# Side-chain replacements in a nanobody against a hemerythrin-like protein

The target was a hemerythrin-like domain-containing protein from Pseudomonadota: MTRHSALQTIRDEHASLAAMLQSMRLMVQKGPGDNRRQFFDVLRGMLFYIDEFPERLHHPKESNLLFPKVVKLAPKVMGAVDKLERDHMRSEKAARDLQHLLLAWDLLGPSRRTEFEEAIGQYIDAYLEHMNLEENVILPEAERCFSDDDWRLLNEAFAENADPLTGHYRPAEAYERLFSLIVTRAPAPIGLG

The starting binder was a nanobody (VHH): QVQLVESGGGLVQPGGSLRLSCVASGFTFSSGDRIIDGWFRQAPGKEREGLSRISSGDGGSTSYSDSVKGRFTISRDNAKNTVYLQMNSLKPEDTAVYYCARYVIRRRTGGLIAYWGQGTQVTVSS

Predicted complex (target, then binder):
């Protein structure tokens, strides 16, 4: 149950991010509709969330704690880990670039819409593939070869994320408005909109 | 064959209560799949409105739209594969067809599959 709680935390955060990415795809496919301001506010909030939780909290713990130990204990996955590390670097830049492209569409109008749509589509697909590689290749090896001390370190580190979109945590006061915006205005599966 | 079936709708007076049920059948899950169940409604001539959702597992996190917060309660009984919506203090503006939905997010792929029930009519009128 709790021996490998980091695995459950990683999987829960991946599932939340997958739900977020699917909701973003649906929003882009539908377009702004009658409430243009809300459309852009919600998308900006979702992209900001990705910077504040996956990019700031989840990815660094994978890169600094999970991946080095897996490569040490199971060198056969070195190629997969190398790809995943490159994905993390590209993902951080891509999330920031998407915020710029979204702002360009919002401020400069429909002529900038297609560039954003193409970039976010590629971003979503790449991110889903990234999490799939982690869960199919990396996590099984960690489960097979990590010691109890390895798991205690990882369990503590990932528990600090406390990501409210996983459904297990209340949002910190500073994030209440952001998470309320997402869960009430974004479309299913992440929100109610 | 996966299926969601709503029940419990009907005619009720303003201020009254109803409990909707959504029975899920035919679902097969891998370990780690994320299940999000929700209630939605659609009044004639309006867009479908999300009301409440509950995330996977017993004691899963719940969220409510402002229009129903404090009046409606979502819950799940995993042993019965049933999701409920307890609706209290009903108002004429709650009149709509109510739908349950289940979103399954696959652990391995992140793929999303959405399932919808056929709907149940709720009418709040004196």
């Amino acid at each position: 149950m709790t021996r490998h709680s980091a695995l459950q935390t990683i999987r829960d955060e991946h599932a939340s991010l997958a739900a977020m990415l699917q909701s973003m795809r649906l929003m882009v496919q539908k377009g702004p509709g009658d409430n243009r301001r809300q459309f852009f506010d919600v998308l900006r909030g979702m992209l900001f969330y990705i910077d504040e939780f996956p990019e700031r909290l989840h990815h660094p713990k994978e890169s600094n704690l999970l991946f080095p130990k897996v490569v040490k204990l199971a060198p056969k996955v070195m190629g997969a880990v190398d790809k995943l590390e490159r994905d993390h670097m590209r993902s951080e830049k891509a999330a920031r670039d998407l915020q710029h492209l979204l702002l360009a569409w919002d401020l400069l109008g429909p002529s900038r819409r297609t560039e954003f749509e193409e970039a976010i589509g590629q971003y979503i697909d790449a991110y889903l593939e990234h999490m799939n590689l982690e869960e199919n290749v990396i996590l099984p090896e960690a489960e097979r070869c990590f010691s109890d001390d390895d798991w205690r370190l990882l369990n503590e580190a990932f528990a600090e994320n406390a990501d409210p979109l996983t459904g297990h945590y209340r949002p910190a006061e500073a994030y209440e408005r952001l998470f309320s915006l997402i869960v009430t205005r974004a479309p299913a599966p992440i929100g109610l909109g | 064959q996966v299926q969601l079936v709503e029940s419990g709708g009907g005619l009720v007076q303003p201020g009254g209560s109803l409990r909707l049920s959504c029975v899920a059948s035919g679902f097969t899950f891998s370990s780690g799949d994320r299940i999000i169940d929700g209630w939605f409604r659609q009044a004639p001539g309006k867009e479908r409105e999300g009301l409440s959702r509950i995330s996977s597992g017993d004691g899963g996190s719940t969220s409510y739209s402002d229009s129903v917060k404090g009046r409606f309660t979502i819950s799940r009984d995993n042993a019965k594969n049933t999701v409920y919506l307890q609706m209290n203090s009903l108002k004429p503006e709650d009149t709509a067809v109510y739908y349950c939905a289940r979103y399954v997010i696959r652990r391995r792929t992140g793929g999303l599959i959405a399932y919808w029930g056929q709907g149940t009519q709720v009418t709040v009128s004196s």

All structures and changes in binding here were computed, not measured. Numbering runs sequentially along each chain and follows no antibody scheme.

The site combined the target helix bearing Ala15, Ala19 and Gln22, a second helix around Asn132, and loops around Gly167 and Pro189. At the start, binder Ile36, Tyr103, Ile105 and Leu112 gathered around target Pro189. Binder Arg34 lay against the first helix, Arg107 and Arg108 reached the second, and Arg53 met the target's C-terminal loop. Each variant was compared with the baseline, the best design up to that point.

## Tyr103→Ile and Arg108→Tyr

With Tyr103→Ile and Arg108→Tyr in CDR3, the binder's predicted hold loosened. Tyr103 had rested on target Ala188 and Pro189, and Arg108 had hydrogen-bonded to target Asn136. The variant could not be placed reliably, and neither replacement could be blamed alone.

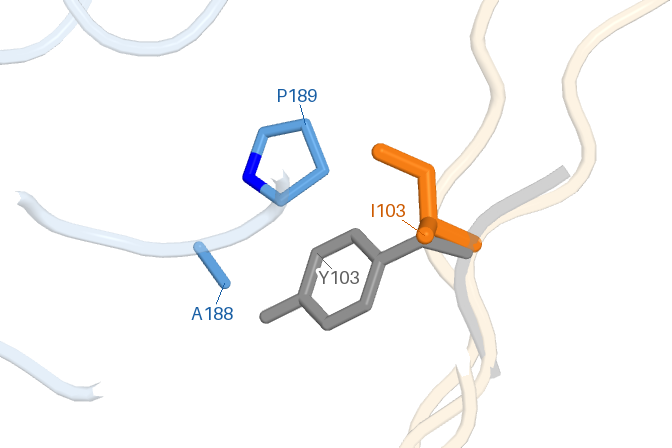
Tyr103→Ile laid onto the earlier pose by target Ala188 and Pro189, with the old side chain gray, the new one orange and target residues blue. In every panel, a dashed line is a polar contact in that particular model; the text counts only contacts that most of the models share.

## Arg107→Thr

Arg107→Thr in CDR3 appeared favorable to predicted binding and entered the baseline. The arginine had formed a salt bridge with target Glu135 but also pressed against the like-charged target Arg11. Threonine packed against target Arg11 and Ala15, and the pose shifted, costing binder Arg34 and Ile105 some packing. Relief of the repulsion probably outweighed these losses.

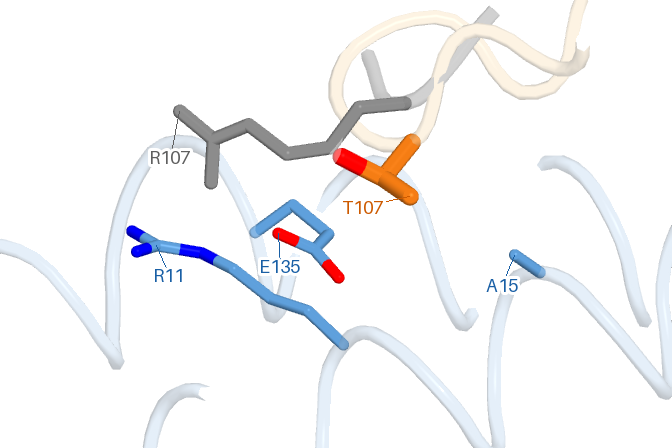
Arg107→Thr with target Arg11, Ala15 and Glu135.

## Arg53→His

Against Arg53→His in CDR2, the baseline had the advantage in predicted binding. Arg53 had hydrogen-bonded to the backbone of target Ile190 and lain against target Leu192. The variant gave no dependable pose, perhaps because histidine lacks arginine's reach.

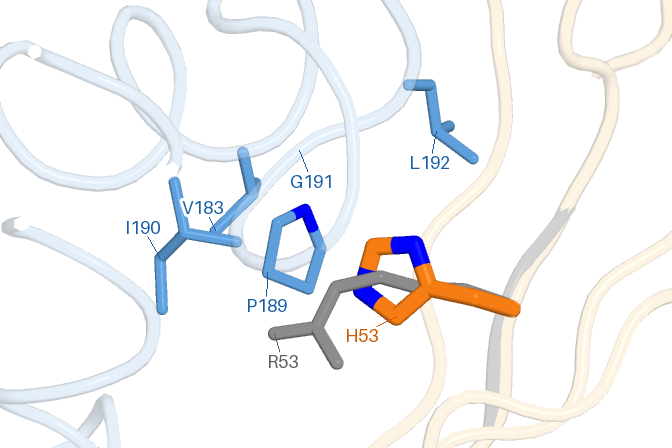
Arg53→His laid onto the earlier pose, with target Val183 and Pro189 through Leu192.

## Ser56→His

With Ser56→His in CDR2, the modelled hold was essentially unchanged, and serine stayed. Neither side chain made a lasting contact with the target, so the larger ring presumably had nothing to add.

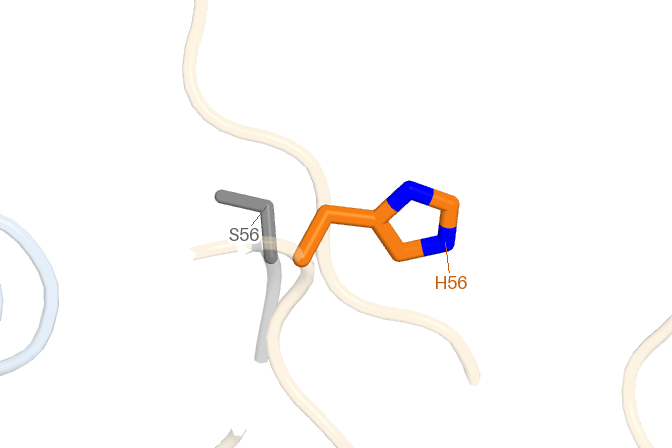
Ser56→His, with the old binder laid onto the new pose and no target residue near enough to draw.

## Gly110→Arg

Gly110→Arg in CDR3 seemed inconsequential for predicted binding and was not kept. Glycine had only grazed target Ala18, Gln22 and Leu128, whereas arginine packed against target Asp125 and Leu128 and formed a salt bridge with target Glu129. The cost of desolvating and ordering a long charged side chain may have cancelled the gain.

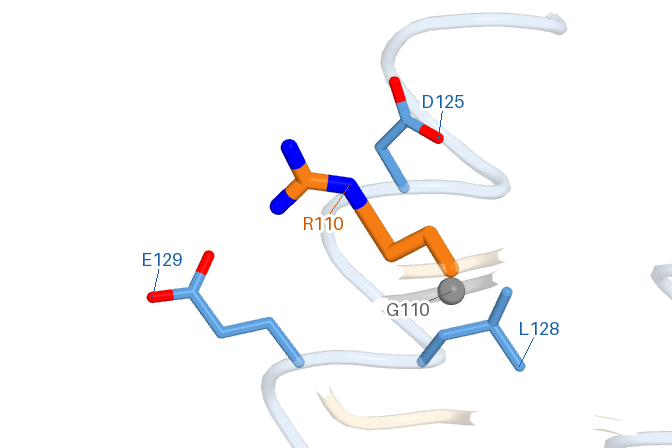
Gly110→Arg in the new pose, with target Asp125, Leu128 and Glu129.

## Arg53→Met and Gly110→Val

Pairing Arg53→Met with Gly110→Val left the baseline far ahead in computed binding. No trustworthy pose emerged. Methionine cannot reproduce arginine's hydrogen bond to the backbone of target Ile190, and branched valine may have strained CDR3 near target Gln22, but the two effects were not separated.

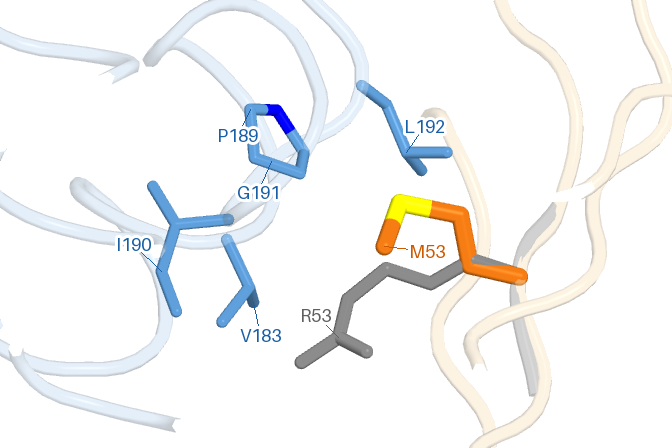
Arg53→Met laid onto the earlier pose, with target Val183 and Pro189 through Leu192.

## Thr109→Leu

With Thr109→Leu in CDR3, the predicted grip stayed about the same, and threonine remained. It had merely brushed target Asn132, and leucine found no steady partner, suggesting that this position had little to pack against.

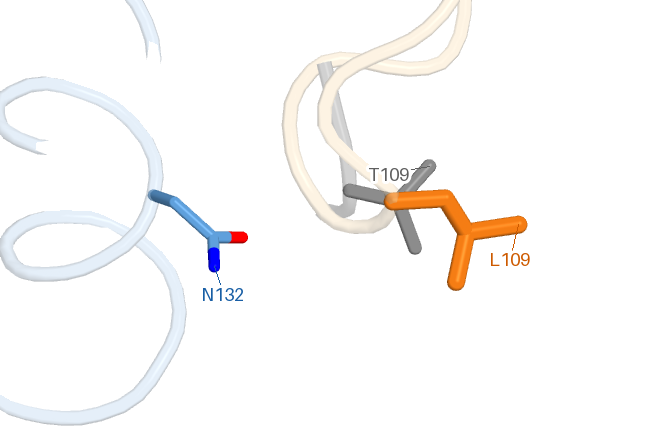
Thr109→Leu with target Asn132.

## Arg34→Ser and Arg108→Asp

Together, Arg34→Ser in CDR1 and Arg108→Asp in CDR3 appeared strongly unfavorable to predicted binding. Arg34 had packed against target Ala15 and Thr166 and hydrogen-bonded to target Ser16 and the target backbone at Leu165 and Thr166. Arg108 had only sat near the like-charged target Arg11. Losing the contacts of binder Arg34 was the likelier cause, although the variant had no reliable pose to confirm it.

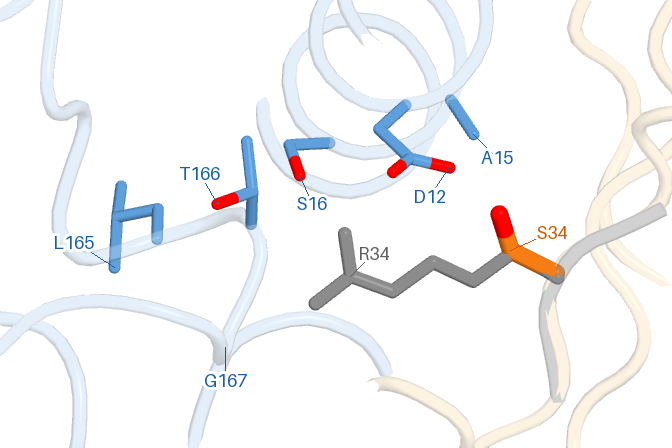
Arg34→Ser laid onto the earlier pose, with target residues including Ala15, Ser16, Leu165 and Thr166.

## Ser31→Gln

Ser31→Gln in CDR1 roughly tied with the baseline in predicted binding and was set aside. A glancing contact with target Arg11 gave way to an equally faint one with target Asn136, as might be expected at the rim of an interface.

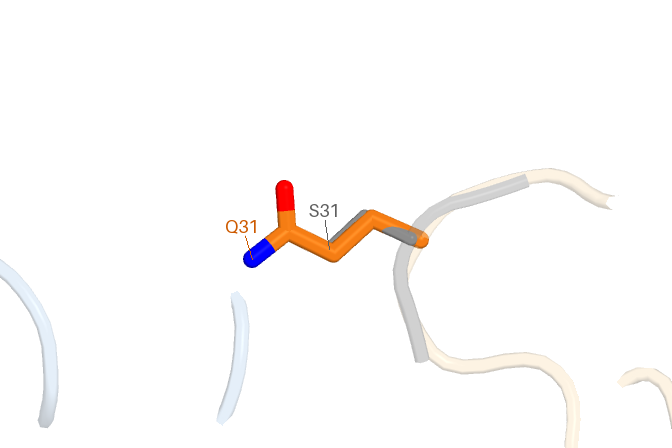
Ser31→Gln in the new pose, with no target residue near enough to draw.

## Ser55→Asp

With Ser55→Asp in CDR2, the computed hold loosened sharply. Serine had only skimmed target Gly167, and the variant could not be positioned with confidence, so the contacts did not explain so large a loss. A carboxylate may have been poorly tolerated so near the target's backbone carbonyls.

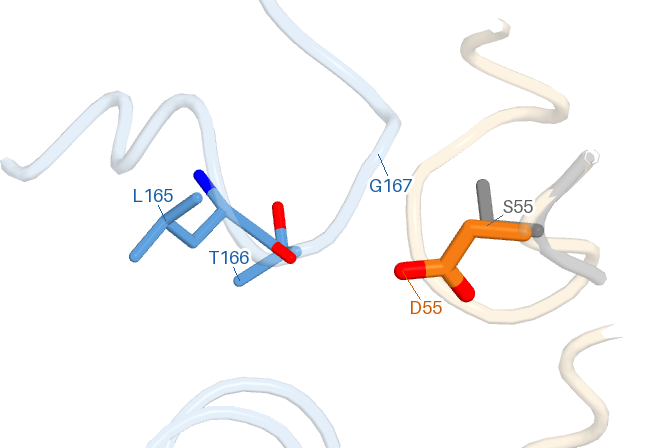
Ser55→Asp laid onto the earlier pose, with target Leu165, Thr166 and Gly167.

## Arg34→Tyr

Arg34→Tyr in CDR1 appeared highly favorable to predicted binding and joined Thr107 in the baseline. Tyrosine gave up arginine's hydrogen bonds to target Ser16, Leu165 and Thr166. Instead it lay against target His14, Ala15 and Ala18 and hydrogen-bonded to target Glu135, while the backbone of binder Gly111 gained a hydrogen bond to target Gln22. This alanine-rich helix face probably suited an uncharged, largely nonpolar side chain.

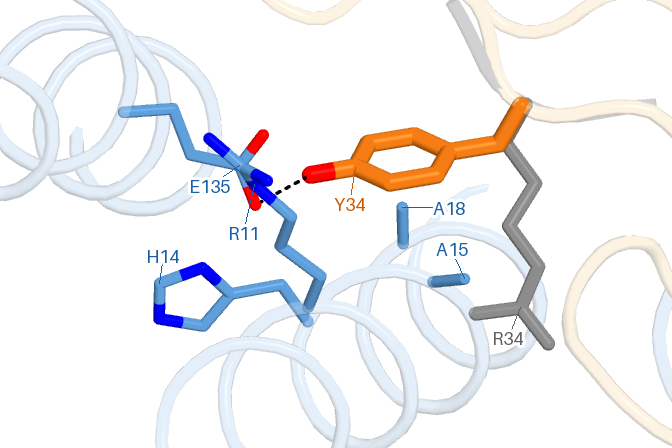
Arg34→Tyr in the new pose, with target Arg11, His14, Ala15, Ala18 and Glu135.

## Tyr103→Val and Leu112→Tyr

Against Tyr103→Val with Leu112→Tyr, both in CDR3, the baseline had a large advantage in modelled binding. Valine still touched target Pro189 but no longer reached target Ala188. Tyr112 kept leucine's contacts with target Gln22 and Leu26 and added target Pro189. Meanwhile, target Gln22 lost its packing with binder Ile105 and its hydrogen bond to binder Gly111, suggesting that the pair disturbed the seating of the loop.

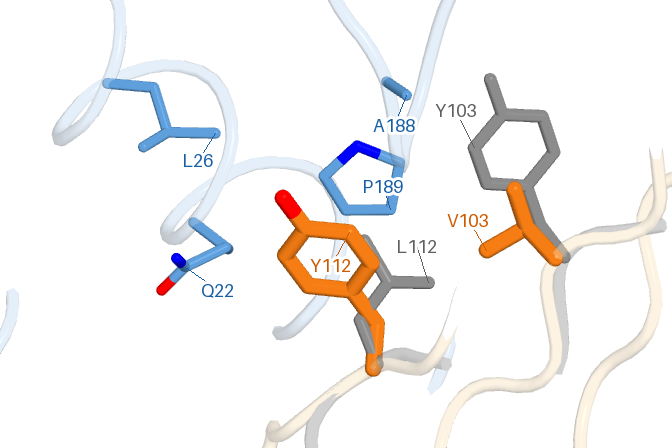
Leu112→Tyr and Tyr103→Val in the new pose, with target Gln22, Leu26, Ala188 and Pro189.

## Tyr34→Ile and Asp58→Gly

With Tyr34→Ile in CDR1 and Asp58→Gly in CDR2, the predicted hold tightened, and both were carried forward. Of tyrosine's partners, isoleucine kept only target Ala15, and glycine lost the backbone hydrogen bond that Asp58 had made to target His168. Binder Gly50, in the framework, gained a backbone-to-backbone hydrogen bond with target Leu192. The local contacts did not explain the gain. The binder may have settled better overall, but neither replacement could be credited alone.

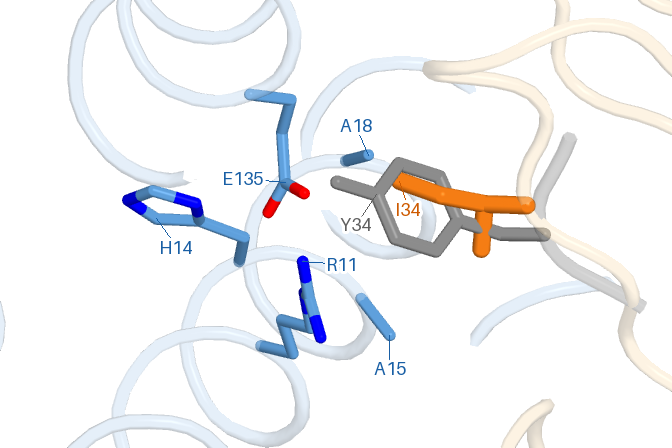
Tyr34→Ile with target Arg11, His14, Ala15, Ala18 and Glu135.

## Arg53→Tyr

Placed in this baseline, Arg53→Tyr seemed very unfavorable to computed binding. Arginine had lain along target Ile190 and Leu192. The variant adopted a different pose, with tyrosine against target Lys76 and Met78 and hydrogen-bonded to the backbone of target Gly79. The rigid ring probably fitted poorly in arginine's place.

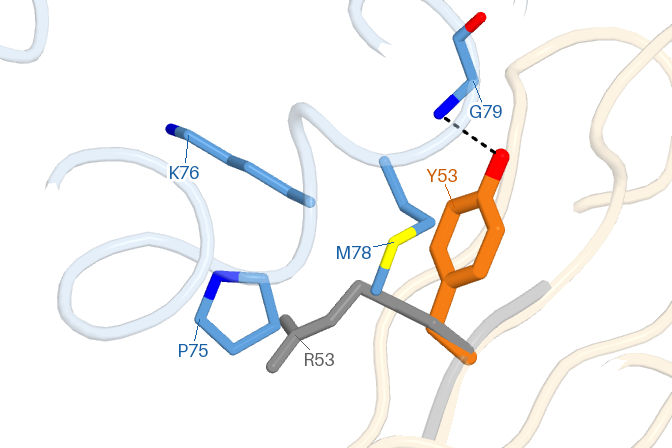
Arg53→Tyr in the new pose, with target Pro75, Lys76, Met78 and Gly79.

## Arg53→Gln

Arg53→Gln fell far behind the baseline in predicted binding. No convincing pose replaced the one in which arginine met target Ile190 and Leu192. Glutamine is polar and flexible but shorter and neutral, so length, charge or both may have mattered.

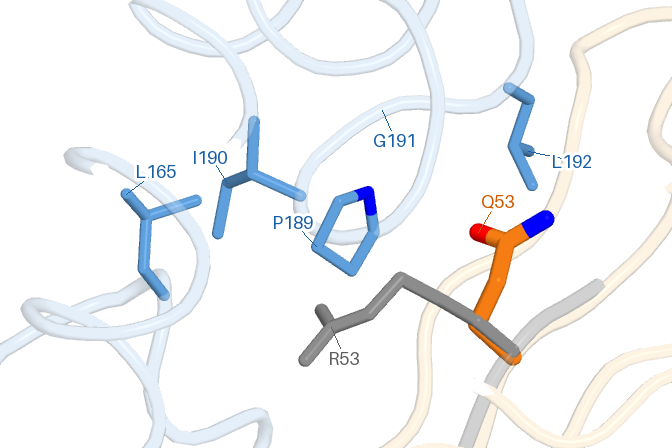
Arg53→Gln laid onto the earlier pose, with target Leu165 and Pro189 through Leu192.

## Ile105→Tyr

With Ile105→Tyr in CDR3, the modelled hold weakened greatly. Isoleucine had nestled against target Ala18, Ala19 and Gln22, and the variant's placement was uncertain. So close to the helix, there was probably no room for an aromatic ring.

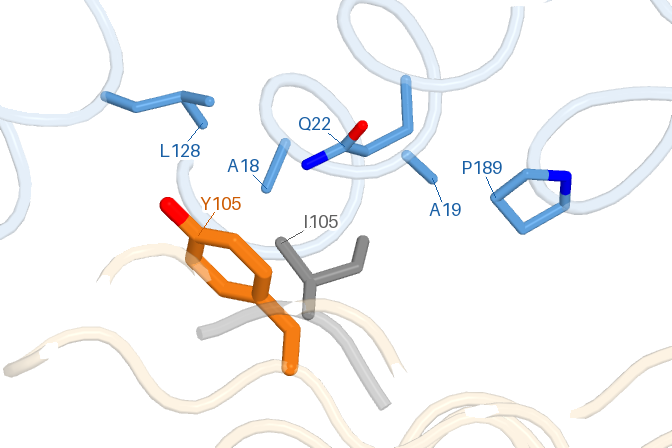
Ile105→Tyr with target Ala18, Ala19, Gln22, Leu128 and Pro189.

## Arg108→Asp

On its own, Arg108→Asp in CDR3 appeared to matter little for predicted binding and was not retained. Either side chain made only slight contact with target Asn132. This tolerance pointed to Arg34→Ser as the cause of the earlier paired loss, although the baseline had changed in between.

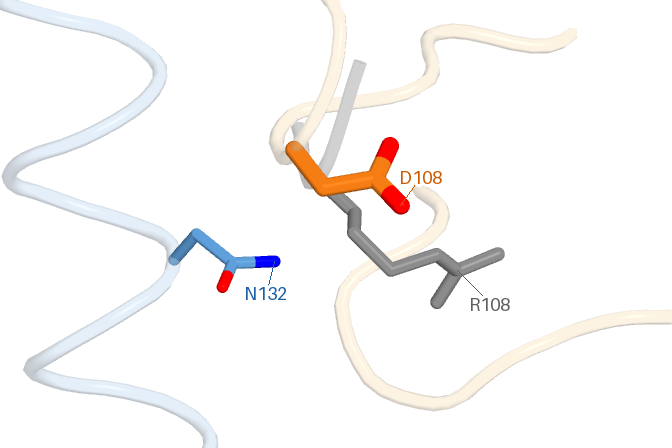
Arg108→Asp with target Asn132.

## The best design and what the target wanted

The best design carried Arg34→Ile, Asp58→Gly and Arg107→Thr. Its interface was confidently modelled, and its predicted binding ranked far above that of the start.

Its sequence was: QVQLVESGGGLVQPGGSLRLSCVASGFTFSSGDIIIDGWFRQAPGKEREGLSRISSGGGGSTSYSDSVKGRFTISRDNAKNTVYLQMNSLKPEDTAVYYCARYVIRTRTGGLIAYWGQGTQVTVSS

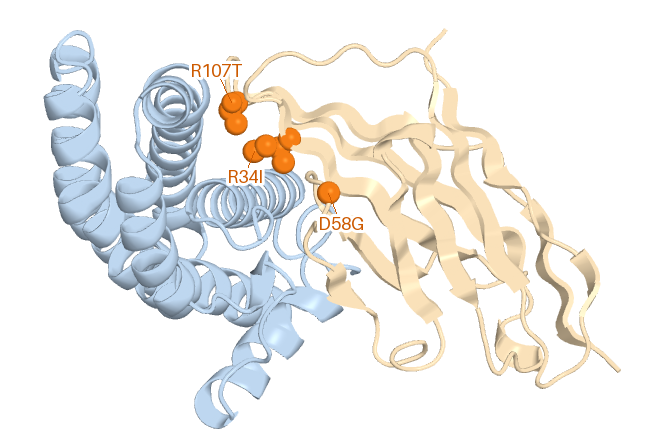
The whole final complex, with the target pale blue, the binder pale orange and side chains that differ from the start as orange spheres.

The predictions favored a closely fitted, largely nonpolar surface over the target's Ala15 helix and Pro189 loop. Binder Ile34 covered target Ala15, Ile36 bridged target Ala19 and Pro189, and Ile105 lay against target Ala18, Ala19 and Gln22. Position 34 did well with uncharged bulk, whether tyrosine or, alongside Gly58, isoleucine. Binder Tyr103 and Leu112 completed this surface and were best left as they were, though neither was replaced alone.

Around this core, the models favored arginine at binder position 53, against target Ile190 and Leu192, and small neutral side chains at positions 55 and 107, with Thr107 ending up hydrogen-bonded to target Asn132. Backbone hydrogen bonds tied binder Gly110 and Gly111 to target Gln22, and binder Gly50 to target Leu192.

The predictions argued against replacing binder Arg53, placing an acid at 55 or a large ring at 105, and crowding target Arg11 with a positive charge at 107. Single replacements at binder positions 31, 56, 108, 109 and 110 made little predicted difference, even when one added a salt bridge.